Substitutions in a minibinder against Mesorhizobium CheY

The target, chemotaxis protein CheY from Mesorhizobium: MGGPCLKNRSILIATDNFALAFKMKDALEGANVIYPVNTIEDALDLIMSSAVINCALLGVNLQGEATFVAADHLMRRQIPFVFLVGHNASDIPDHYGHIDRYEEPIVPAQLIERIESLAPSSSSFAKF

The starting binder, 85 residues long: LSKDLEKLLEELTALFKKKFPLEPHVNFFQEMIREALQELSKTNSLASIEAFAEEAKAIIRESKSGKEASEKTYAAILEYEANPQ

Structure prediction before any mutation:
């Protein structure tokens, strides 16, 4: 039942790593992958909108700009996320120390496992 | 980028924007092409890169969405990177 577990889940991918963006889309078949974005402005527009986002993959930098403002908004909306750390990544401030980070080269299978953990499709834990 | 490659980038971006004008989609496509032209120029002749550009134009014309156009163009980029001329 692995594939159906991501059905009806919306995943934001904010990265300028095009290979990763397209590999994750293919690997996340069954999920509603929000169109990948590669600027902080476009990421913020989605995060601050009424769009449903169950989990996000957030590049530490997008086109040279640090994305920590977007990280703050994700935390404010209680949206689980991980950092994608590229070669020229900004240092991640200590208060994000509890947020998982994945350094390049990134293993898509490992990210998928984490996404399923952060945004389980059959979770109805709200009953307790 | 060289003068010839900048012209190709401008042409492809303009064609994409005319058909799929959402700014995030245009931004994503443009940066993907810029990076592709930089990498292809290391291994491919200008004639080969111009052939890629014509293929990308056809993909834009045939695609129903900016997402589809970008995905198919990325697949073409990989083909040209794997088979330099």
């Amino acid at each position: 039942m692995g594939g159906p577990c991501l059905k009806n889940r919306s995943i934001l991918i904010a990265t300028d790593n095009f290979a990763l963006a397209f590999k994750m889309k293919d690997a996340l078949e069954g999920a509603n992958v929000i169109y990948p974005v590669n600027t902080i402005e476009d990421a913020l527009d989605l995060i601050m909108s009424s769009a449903v986002i169950n989990c996000a993959l957030l590049g530490v930098n997008l086109q040279g700009e640090a994305t920590f403002v977007a990280a703050d908004h994700l935390m404010r909306r209680q949206i689980p996320f991980v950092f994608l750390v590229g070669h020229n990544a900004s240092d991640i401030p200590d208060h994000y120390g509890h947020i998982d980070r994945y350094e390049e080269p990134i293993v898509p299978a490992q990210l998928i496992e984490r996404i399923e953990s952060l945004a389980p499709s059959s979770s109805s834990f709200a009953k307790f | 980028l060289s003068k010839d490659l900048e012209k190709l980038l401008e042409e492809l971006t303009a064609l994409f924007k005319k058909k799929f004008p959402l700014e995030p989609h245009v931004n994503f496509f443009q940066e993907m092409i810029r990076e592709a032209l930089q990498e292809l120029s290391k291994t491919n002749s200008l004639a080969s890169i111009e052939a890629f550009a014509e293929e990308a134009k056809a993909i834009i014309r045939e695609s129903k969405s900016g997402k589809e156009a970008s995905e198919k163009t990325y697949a073409a980029i990989l083909e040209y990177e794997a088979n330099p001329q």

The site on CheY comprises a helix bearing F18, A19, F22 and K25, a stretch from Y35 to N38, and an acidic helix bearing E41, D42 and D45. The binder faces it with helix 2 (P24, H25, F28, M32, E35) and helix 4 (K67, S70, E71, Y74). Every structure and binding outcome here comes from calculation, not experiment. Each variant is compared with its parent sequence, the best design up to that point.

Binder F28 lies against target F18, F22, Y35, P36, V37 and N38. What does F28N do?

Prediction: The variant scores below the parent sequence and cannot be placed reliably on the target. A small polar amide is probably a poor replacement for a ring in this largely nonpolar pocket.

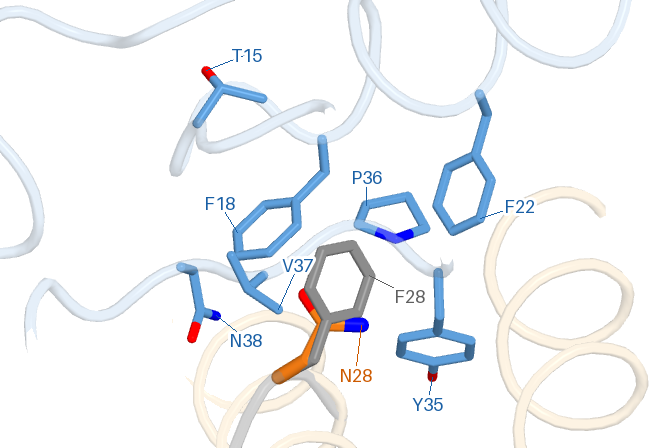
F28N is overlaid on the parent's pose near target F18, F22 and Y35 to N38, with the old side chain gray, the new one orange and target residues blue. These views use one predicted model apiece and draw its polar contacts as dashes; the discussion ignores those that don't recur across predictions.

Binder E23, in helix 2, has no steady contact with the target. How does E23R fare?

Prediction: The substitution is favored by the calculation and joins the parent sequence. R23 forms salt bridges with target E41, D42 and D45. A long, positive side chain likely suits an acidic cluster that would repel glutamate.

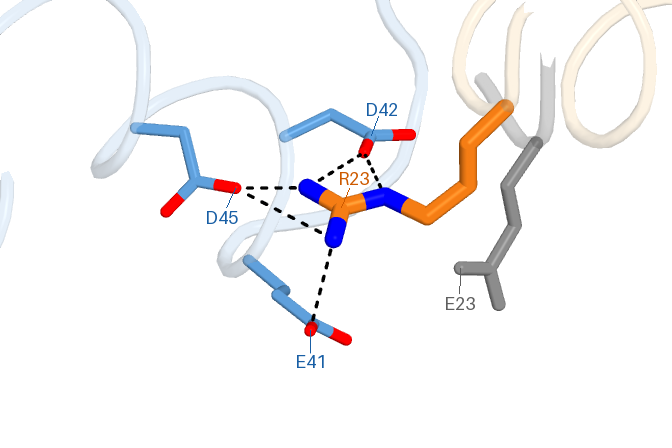
E23R is shown with target E41, D42 and D45.

Binder E31, in helix 2, now touches target Q63, while binder E71 meets target F22 and pairs with target K25. What follows from E31Q with E71Q?

Prediction: The pair is predicted to be harmless but no better, and is not kept. Q31 touches target F18 and Q63. Q71 stays against F22 and trades its salt bridge for a hydrogen bond to target D26, so gains and losses may cancel.

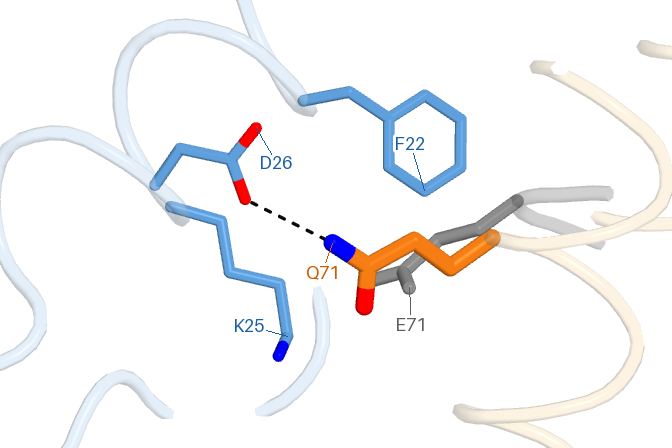
E71Q is shown with target F22, K25 and D26.

Binder H25 rests against target Y35. What is the effect of H25V?

Prediction: The calculation disfavors it. V25 still touches target Y35, and binder P24 joins it, but binder F28, K67 and S70 lose contacts with that tyrosine. The short, branched valine may change how the ring sits among them.

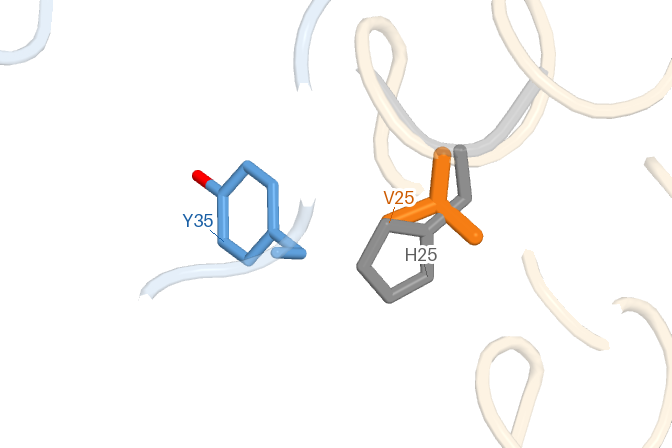
H25V is shown with target Y35.

Binder G66, in helix 4, only grazes target Y35. What happens with G66F?

Prediction: It is predicted to be harmful, and no dependable bound arrangement emerges. There may be no room for a ring here.

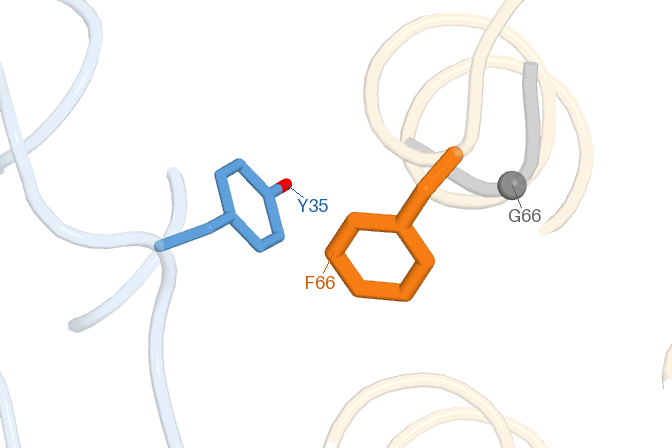
G66F is shown with target Y35.

Binder R23 pairs with target E41, D42 and D45, and binder Y74 covers target F18, A19 and F22. How do R23E and Y74K fare together?

Prediction: This variant scores far below the parent sequence, and its placement is uncertain. It returns a negative charge to the acidic cluster and puts a charge on a nonpolar patch. Both plausibly cost something, though the share of Y74K is not isolated.

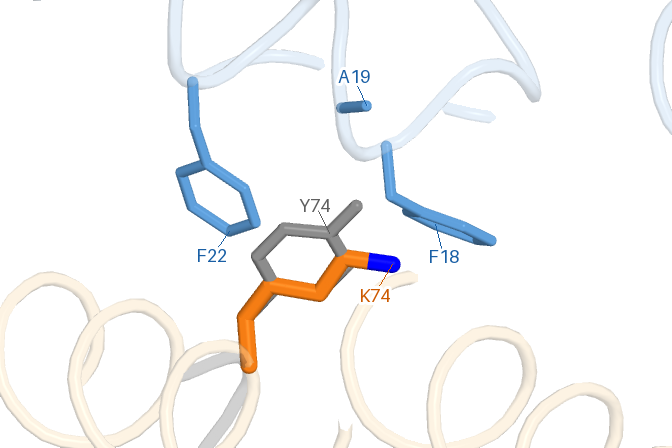
Y74K is overlaid on the parent's pose near target F18, A19 and F22.

What if binder R23, with its salt bridges to the acidic helix, becomes uncharged through R23V?

Prediction: The substitution is disfavored. V23 makes no lasting target contact, which suggests that arginine contributes an attraction of its own beyond removing glutamate.

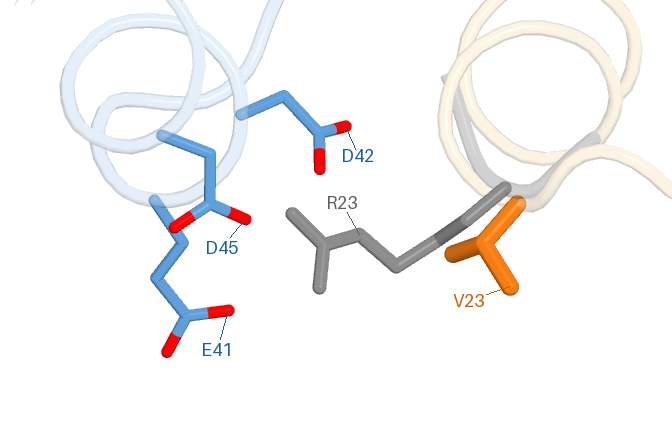
R23V is shown with target E41, D42 and D45.

Binder E31 lies against target Q63. What does E31G do?

Prediction: It scores far above the parent sequence and is carried forward. G31 only brushes target F18, N38 and Q63, but binder F28 gains a backbone hydrogen bond to N38. Removing the side chain probably lets helix 2 settle closer.

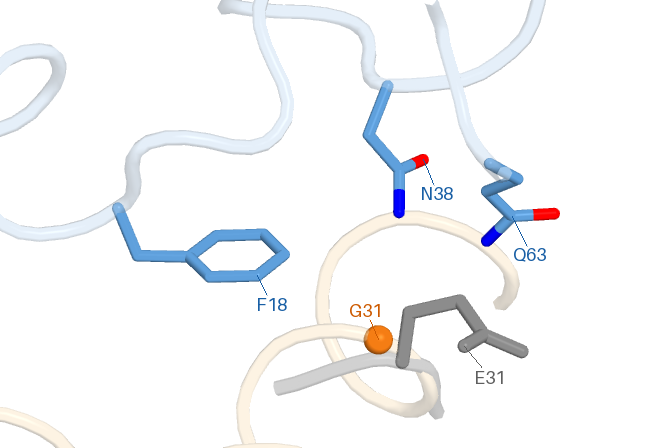
E31G is shown with target F18, N38 and Q63.

Binder F28 now has that hydrogen bond and touches target A21 along with F18, F22 and Y35 to N38. How does F28V compare?

Prediction: It is predicted to be harmful. V28 reaches only target F18, Y35 and V37, and the hydrogen bond is gone. Taken with F28N, this suggests that the pocket needs size as well as nonpolar character.

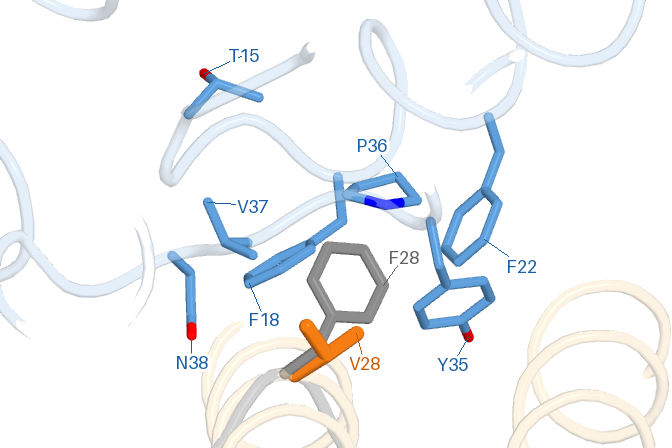
F28V is shown with target F18, F22 and Y35 to N38.

Binder E35 leans on target F18. What comes of E35D?

Prediction: The variant scores about level with the parent sequence, which stays. D35 still meets F18, so this contact seems to tolerate a shorter acid.

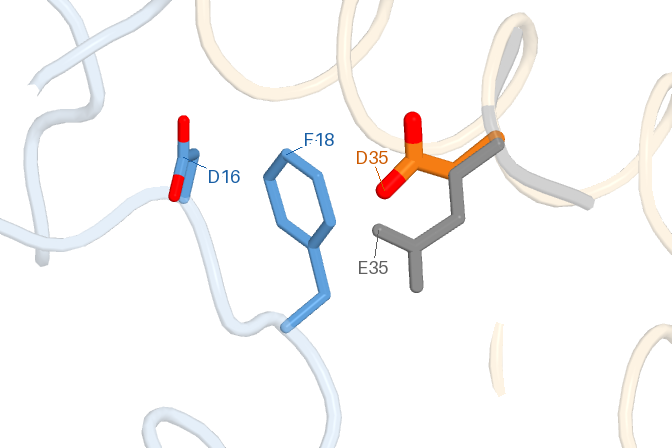
E35D is shown with target D16 and F18.

Binder H25 still sits against target Y35. What does H25W do?

Prediction: The calculation strongly disfavors it. W25 touches target Y35 and P36, binder L22 and P24 also reach Y35, and binder K67 meets target K25. However, binder F28 and K67 lose Y35, and binder E71 loses its salt bridge to target K25. The bulky indole may gain its contacts by displacing better ones.

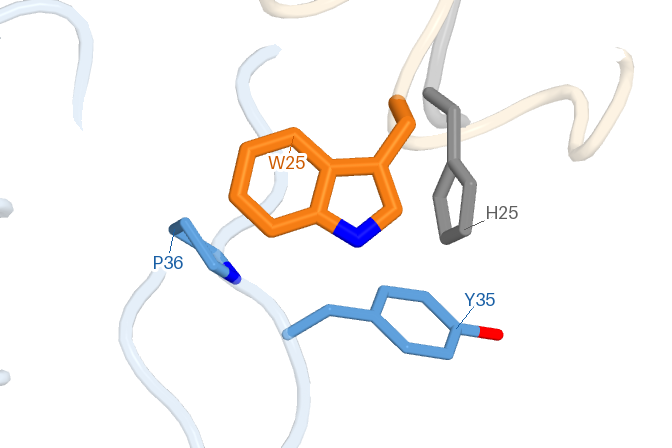
H25W is shown with target Y35 and P36.

Binder P24 touches target D42. What is the effect of P24I?

Prediction: The variant scores below the parent sequence. I24 reaches target V37 and L46 as well as D42, but the backbone hydrogen bond between binder F28 and target N38 disappears. Added bulk, or the loss of proline's rigidity, may shift helix 2.

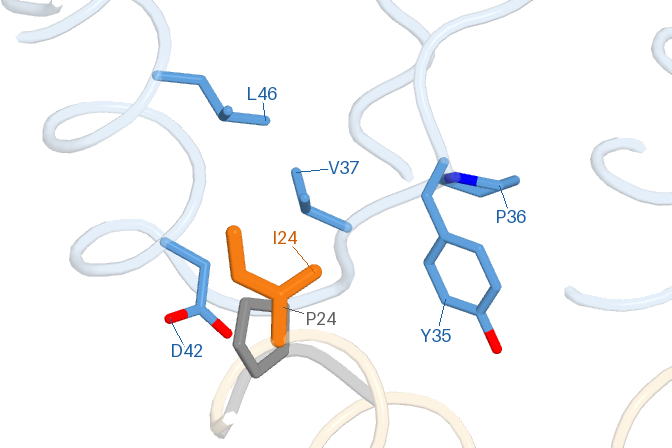
P24I is shown with target V37, D42 and L46.

Binder F28 fills the pocket between target F18, F22 and Y35 to N38, while binder G31 skims target F18, N38 and Q63. How does F28W with G31Y fare?

Prediction: The pair is predicted to be very harmful. W28 keeps most of the pocket but loses target Y35 and the hydrogen bond to N38, and Y31 meets target D16, N38 and Q63. The larger side chains may hold the helix away, though neither can be blamed alone.

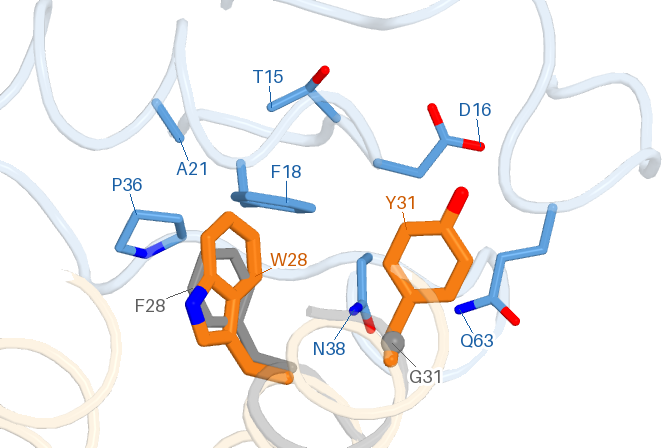
F28W and G31Y are shown with target D16, F18, A21, P36, N38 and Q63.

What does H25I do at binder H25, the neighbor of target Y35?

Prediction: It is predicted to be harmless, with no gain, and is not kept. Binder I25, L22 and P24 touch target Y35, while binder F28 loses it. Since valine and tryptophan both score below histidine, intermediate size may matter more here than aromaticity.

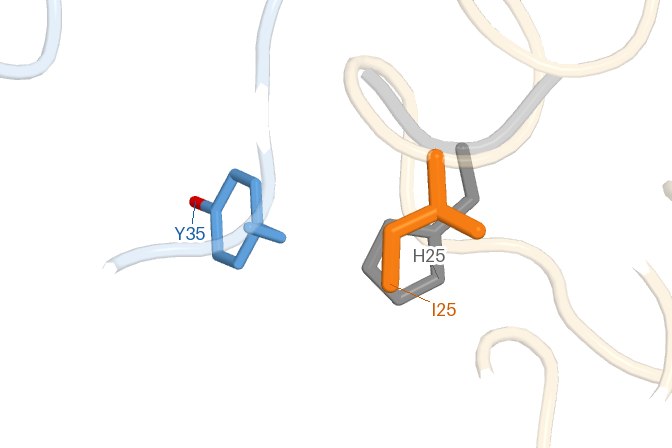
H25I is shown with target Y35.

Binder S70 lightly contacts target F22 and Y35, and binder Y74 rests on target A19 and F22. What follows from S70W with Y74F?

Prediction: The calculation is indifferent, and the parent sequence stands. W70 meets target F22 and P36, and F74 covers target F18, A19 and F22, while binder F28 loses target Y35. These changes may offset each other.

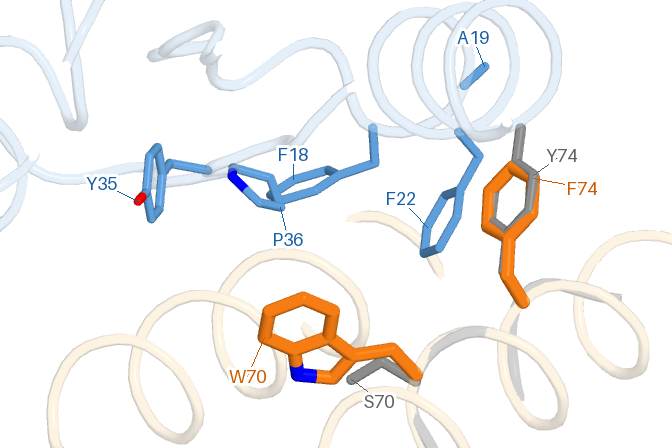
S70W and Y74F are shown with target F18, A19, F22, Y35 and P36.

Binder E35 touches target F18, and binder S70 just reaches target F22 and Y35. What about E35T with S70I?

Prediction: The pair is predicted to be helpful, and both enter the parent sequence. T35 keeps target F18, and I70 sits against target F22. Binder K67 gains a salt bridge to target E29, although binder E71 also nears that like charge. Binder H25 and F28 lose target Y35, and F28 loses target A21. Better nonpolar cover of F22 and the new charge pair may explain the gain, but neither substitution is tested alone.

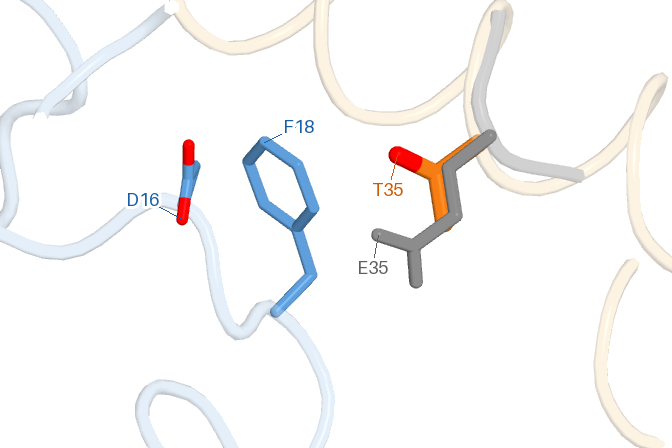
E35T is shown with target D16 and F18.

Binder L1, in a loop at the start of the chain, has no stable target contact. What does L1M do?

Prediction: It scores below the parent sequence. M1 makes no stable contact either. Binder K67 touches target Y35 and loses its salt bridge to target E29, while binder K67 and E71 both leave nearby like charges. The contacts do not explain how this remote substitution acts.

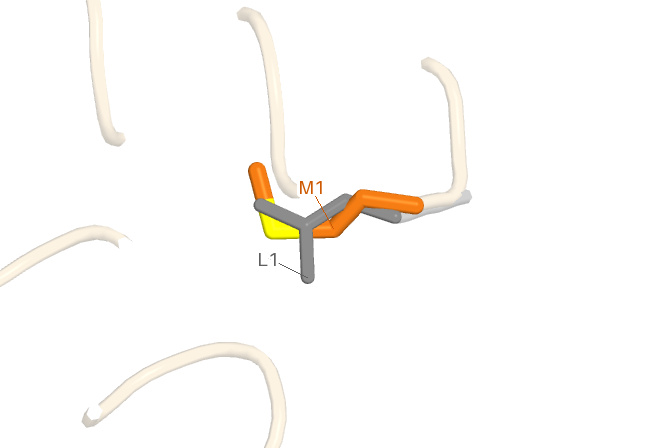
L1M is shown with no target residue close enough to draw.

The best design carries E23R, E31G, E35T and S70I, scores far above the start and has a confidently predicted interface: LSKDLEKLLEELTALFKKKFPLRPHVNFFQGMIRTALQELSKTNSLASIEAFAEEAKAIIRESKSGKEAIEKTYAAILEYEANPQ

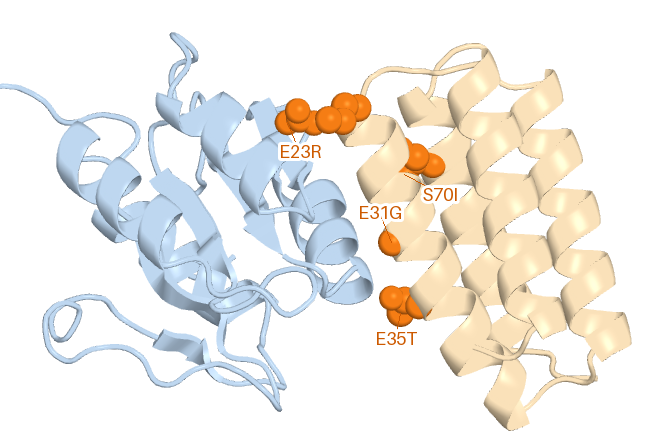
The final complex has the target in pale blue and the binder in pale orange, with side chains that differ from the start as orange spheres.

Against this target, the predictions favor a nonpolar core beside a charged anchor. Binder F28 fills the pocket formed by target F18, F22 and P36 to N38, while binder M32, T35, I70 and Y74 between them cover the two target phenylalanines. Binder R23 supplies the anchor, with salt bridges to target D42 and D45 and a hydrogen bond to the backbone of E41. Binder P24 and N27 also meet target D42. Glycine is favored at binder position 31, probably because it lets helix 2 approach target N38, with which binder N27 and F28 make backbone hydrogen bonds. On helix 4, binder K67 and E71 pair with target E29 and K25, respectively.

In the binder, the predictions disfavor smaller side chains at 28, glutamate or valine at 23, isoleucine at 24, a ring at 66, and valine or tryptophan in place of a medium-sized residue at 25. Lysine at 74 and larger rings at 28 and 31 are also suspect, though they appear only in paired substitutions. Extra contacts are not enough on their own: the calculation tends to favor side chains that match the local charge and leave helix 2 seated closely on the target.